# Side-chain replacements in a minibinder against a Methanothrix DsrH family protein

The target was a DsrH family protein from Methanothrix, possibly represented here by a single domain.

Target sequence: MGPVVFLVDSPPYSYERAFGALNAAAVCLPIGSAVALYADGVYLALADQRGHLAGLLYAYPEIDVFAHEPSMAERGLLSCDLLDRVEMLDDLEFVERIKSFRAMVVM

The site combined a helical surface with neighbouring strands and loops, and was approached by a 66-residue minibinder with two helices.

Starting binder: MSEEEKEEDKEILEEVIKLLKKKIKQLEKELEKLEKSNDPDNKDKKEEIKETIKSFMKALRQLERQ

All structures and binding outcomes were computed, and no binder was made or tested. Each trial introduced replacements into the incumbent, the best design up to that point. Residues belong to the binder unless assigned to the target.

## 1. Positions 9, 13, 23 and 48

The D9→Y/L13→F/K23→V/E48→T variant was predicted to bind far less tightly than the starting design, which remained the incumbent. D9 had formed a salt bridge with target R102, K23 had rested against target V27, and E48 against target F19 and H52, while L13 only grazed target A103. The variant could not be placed reliably, so no single replacement could be blamed.

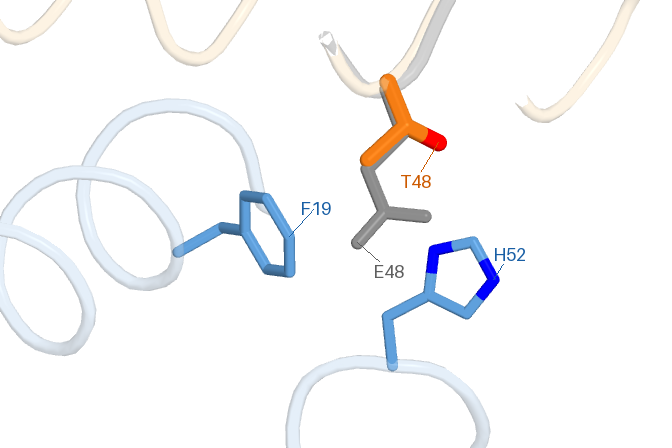
E48→T near target F19 and H52, with the variant laid onto the earlier pose (old side chain gray, new orange, target residues blue). Dashes in these pictures mark polar contacts in a single prediction; the text goes by what most predictions agree on, which may be fewer bonds.

## 2. Positions 15, 51, 58 and 59

For E15→D/E51→R/K58→I/A59→D, the predicted outcome was a loss of affinity. E51 and K58 had sat near like charges, target E16 and R17 respectively, and E15 had touched target I31. Removing those repulsions may have been outweighed by placing a carboxylate at position 59, beside the nonpolar target V105 and M107, but the pose was too uncertain to tell.

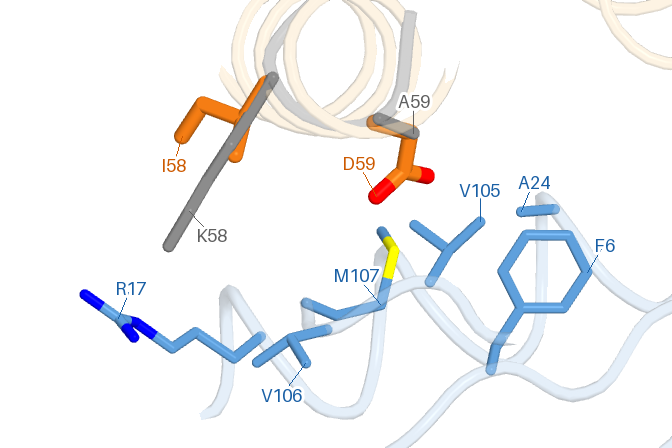
A59→D and K58→I near target R17, V105 and M107, with the variant laid onto the earlier pose.

## 3. Position 12

The binder was changed by I12→T, with essentially no net effect on modelled binding, and isoleucine was retained. The smaller, more polar threonine kept the contact with target P3 but lost target R102, as did the E8 salt bridge. New contacts may have compensated: L13 reached target R102, V16 target P3, and L20 target C28.

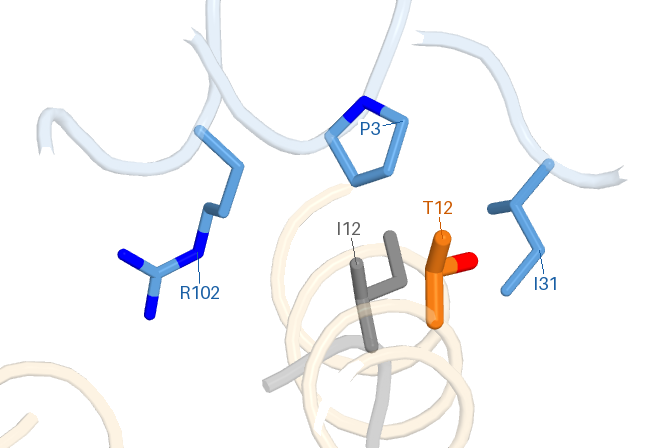
I12→T with target P3, I31 and R102.

## 4. Positions 15, 16, 58 and 59

E15→M/V16→N/K58→E/A59→L amounted to a large loss for predicted binding. V16 had nestled against target V4 and I31, a hydrophobic setting probably ill suited to an amide, and leucine may have crowded position 59. With no dependable model of the complex, both explanations remained conjectural.

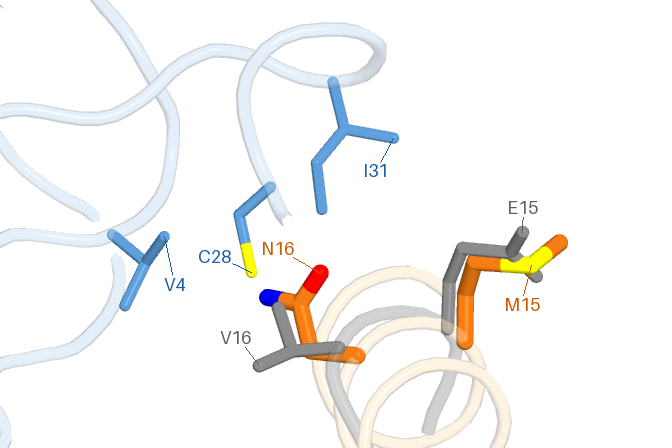
V16→N and E15→M near target V4, C28 and I31, with the variant laid onto the earlier pose.

## 5. Position 51

Predicted binding with E51→I improved, and this variant became the incumbent. In helix 2, E51 had pressed against target E16, bringing like charges together. Isoleucine preserved the contact without the charge, so relief of repulsion was the likely benefit.

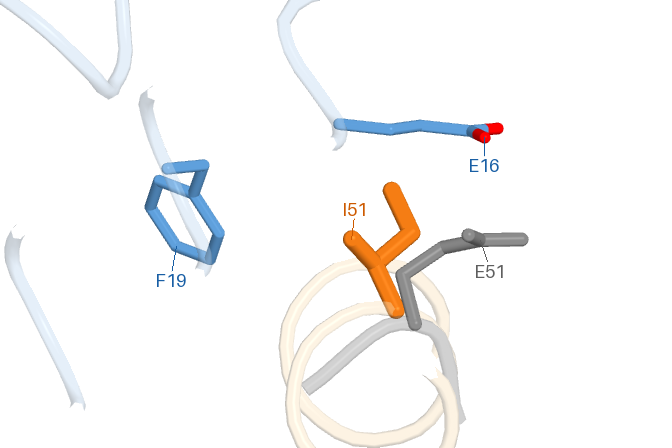
E51→I with target E16 and F19.

## 6. Position 55

Binding was computed for S55→E, which helped and was carried forward. Serine had only brushed target G20 and M107, whereas glutamate extended across target E16, R17 and G20. In helix 1, V16 also gained target C28. The added contact apparently outweighed the cost of another negative charge near target E16.

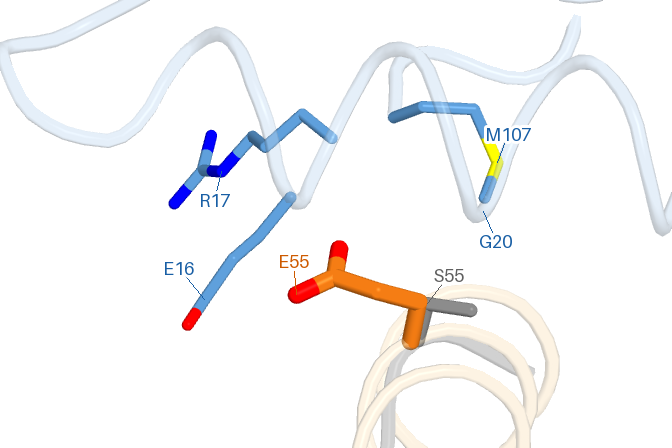
S55→E with target E16, R17, G20 and M107.

## 7. Positions 5, 8, 12 and 48

The E5→Y/E8→D/I12→E/E48→V variant was expected to bind less tightly than the incumbent. Y5 made no lasting contact, D8 lacked the salt bridge to target R102, and E12 touched only target P3. V48 kept target F19 but gave up the contact and hydrogen bond with target H52. L19, T52 and E55 also lost contacts, suggesting a general loosening that could not be traced to one replacement.

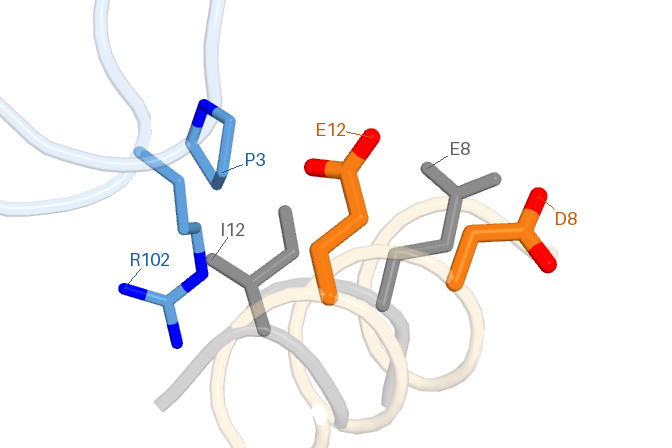
I12→E and E8→D with target P3 and R102.

## 8. Positions 8, 9, 13 and 16

For E8→D/D9→V/L13→I/V16→P, the prediction was little change in affinity, and the incumbent stood. The salt bridges to target R102 disappeared, as did the L13 contact with target A103. Proline usually disturbs a helix, but P16 still supplied a nonpolar surface, keeping target V4 and exchanging target C28 for I31. L19 also left target C28, while L20 gained target V27. The salt bridges therefore seemed dispensable, at least in this combination.

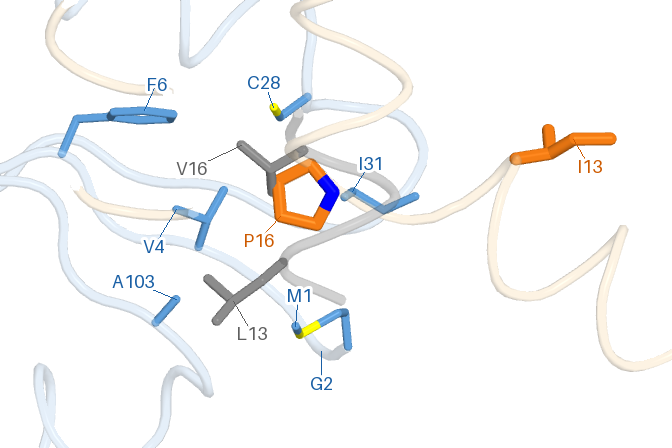
V16→P and L13→I with target V4, C28, I31 and A103.

## 9. Position 20

The binder was changed by L20→Q, and what followed for predicted binding was severe impairment. L20, in helix 1, had lain against target A24, and without it no trustworthy pose emerged. This lone replacement suggested that the position needed a hydrophobic side chain, since burying an amide without hydrogen-bond partners is costly.

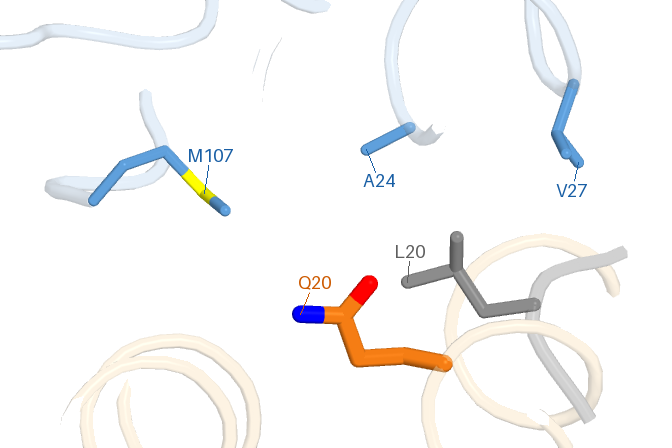
L20→Q with target A24, V27 and M107.

## 10. Positions 8, 13, 19 and 20

E8→D/L13→M/L19→I/L20→H was a major setback for modelled binding. L19 had covered target C28 and I31, and L20 target A24, but the variant's position on the target was unresolved. A polar ring at position 20 was a plausible cause, given the glutamine result, although the other replacements may have contributed.

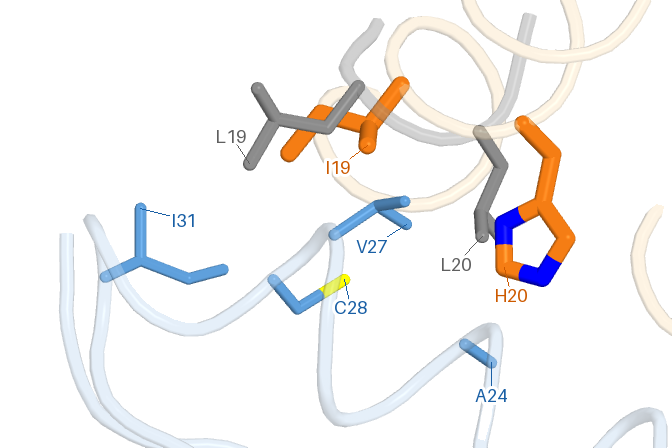
L19→I and L20→H with target A24, V27, C28 and I31.

## 11. Positions 16, 20, 48 and 52

Computed binding with V16→F/L20→T/E48→H/T52→L worsened sharply. Leucine 20 again gave way to a more polar residue, while larger side chains replaced V16, beside target V4 and C28, and T52, beside target N23. E48, which had hydrogen-bonded to target H52, was also removed. No credible arrangement was found, leaving polarity and crowding as possibilities.

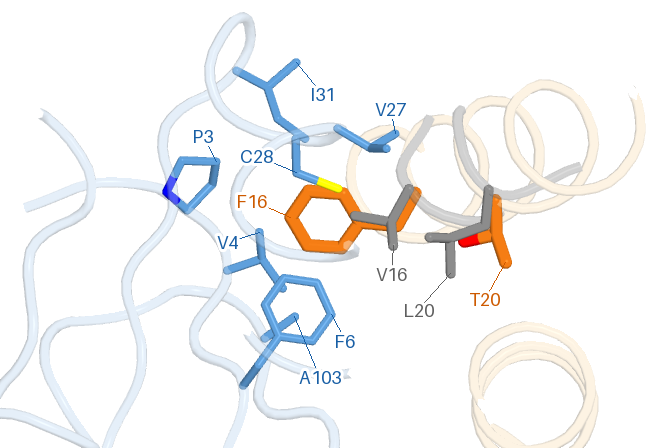
V16→F and L20→T near target V4, V27, C28 and I31, with the variant laid onto the earlier pose.

## 12. Positions 9, 41, 44 and 66

Binding was modelled for D9→N/D41→E/D44→E/Q66→Y, which helped, and all four replacements entered the incumbent. N9 lay against target R102, with a hydrogen bond in place of the salt bridge. The longer E44 hydrogen-bonded to target H52, which aspartate had scarcely reached. The terminal Y66 met target A103 and hydrogen-bonded to the backbone of target M104, where glutamine had made no persistent contact. Position 41 stayed clear of the target. V16 gained target P3 and I31, and both V16 and L19 lost target C28. The gain probably came from extending the interface's edges, though no replacement was isolated.

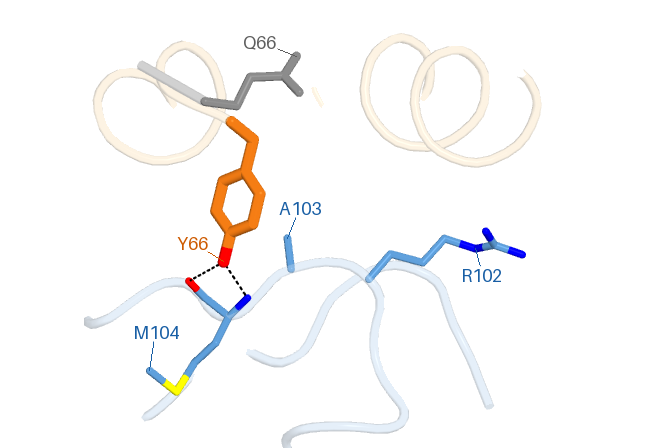
Q66→Y with target R102, A103 and M104, the old binder laid onto the new pose.

## 13. Position 47

The E47→Y variant was predicted to bind far less tightly than the incumbent. Locally, tyrosine exchanged a repulsion from target E16 for a hydrogen bond to it. In helix 1, however, N9 lost its hydrogen bond to target R102, V16 left target P3 and I31, and V16 and L19 returned to target C28. The binder may have shifted, but these contacts did not explain so large a loss.

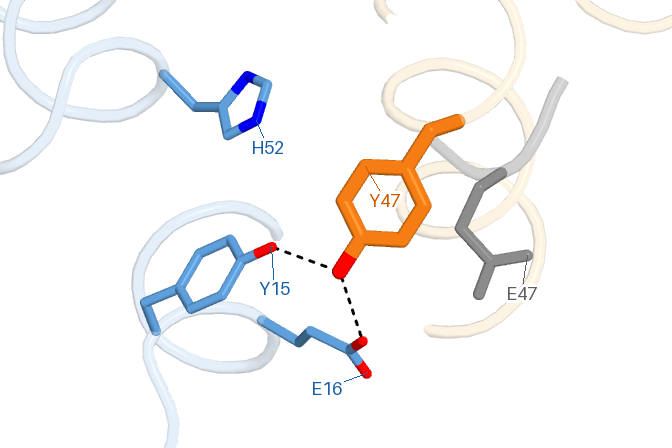
E47→Y with target Y15, E16 and H52.

## 14. Position 54

For K54→R, the predicted outcome was lower affinity, so lysine stayed. Both side chains formed a salt bridge with target E16. V16 and L19 rearranged as in the preceding trial, and I12 moved from target P3 to G2. The bulkier guanidinium group may have altered how the binder sat, although the cause was unclear.

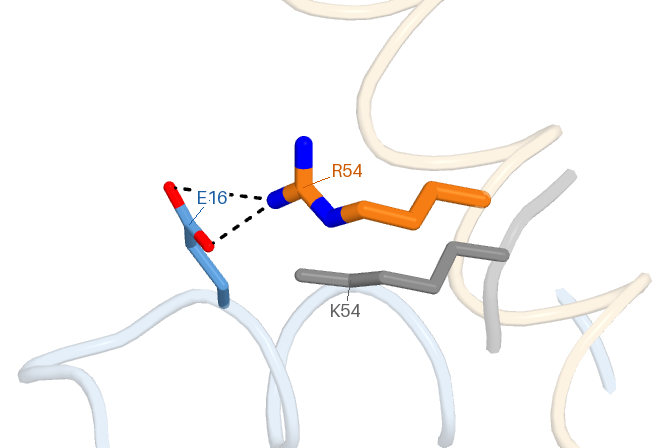
K54→R with target E16.

## 15. Position 48

The binder was changed by E48→L, which left expected binding about the same and was not adopted. Leucine kept the contacts with target F19 and H52 and added target Y15, but could not hydrogen-bond to the histidine. E47 also no longer sat close to target E16. Nonpolar contact with this aromatic patch apparently made up for the missing bond.

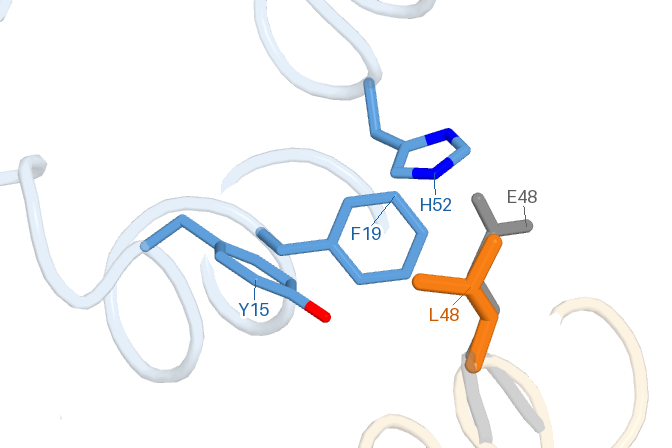
E48→L with target Y15, F19 and H52.

## 16. Position 55

E55→D was a loss for predicted binding. Aspartate, one methylene shorter, kept target G20 and no longer approached the charge of target E16, but it lost target R17. E44 also let go of target H52. New contacts from L20 to target C28 and from K58 to the backbone of target M107 evidently did not compensate. Together with the serine comparison, this suggested that reach mattered more here than negative charge alone.

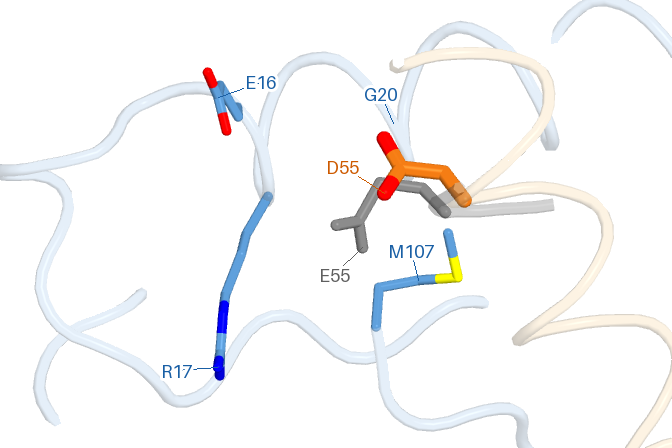
E55→D with target E16, R17, G20 and M107.

## The best design and the preferences of the target

The best design came from trial 12 and carried D9→N/D41→E/D44→E/E51→I/S55→E/Q66→Y. Its interface was modelled with confidence, and its predicted binding far exceeded that of the starting design.

Final binder: MSEEEKEENKEILEEVIKLLKKKIKQLEKELEKLEKSNDPENKEKKEEIKITIKEFMKALRQLERY

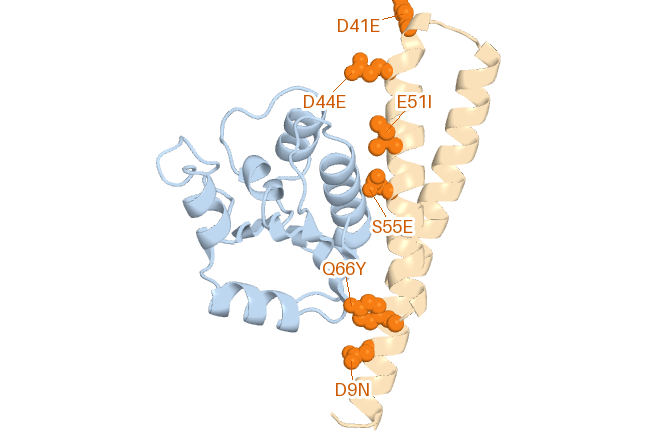
The final complex, with the target pale blue, the binder pale orange and side chains differing from the start shown as orange spheres.

The predictions favored a hydrophobic core, with V16, L19 and L20 covering target V4, A24, V27 and I31. Leucine at position 20 had the clearest support. F56, against target N23, A24 and V27, and Q62 and L63, along the target strand around V105, also carried the interface but were never varied.

Near target E16 and R17, the predictions favored nonpolar isoleucine at 51, lysine at 54 and the reach of glutamate at 55. Position 48 accepted either glutamate or leucine against target F19 and H52. At the edges, the hydrogen-bonding N9, E44 and Y66 were favored as part of one set, while salt bridges to target R102 appeared optional.

The computed results argued against polar side chains at 20, short ones at 55, arginine at 54 and tyrosine at 47. The last of these showed that a better-looking local contact could accompany much weaker predicted binding overall.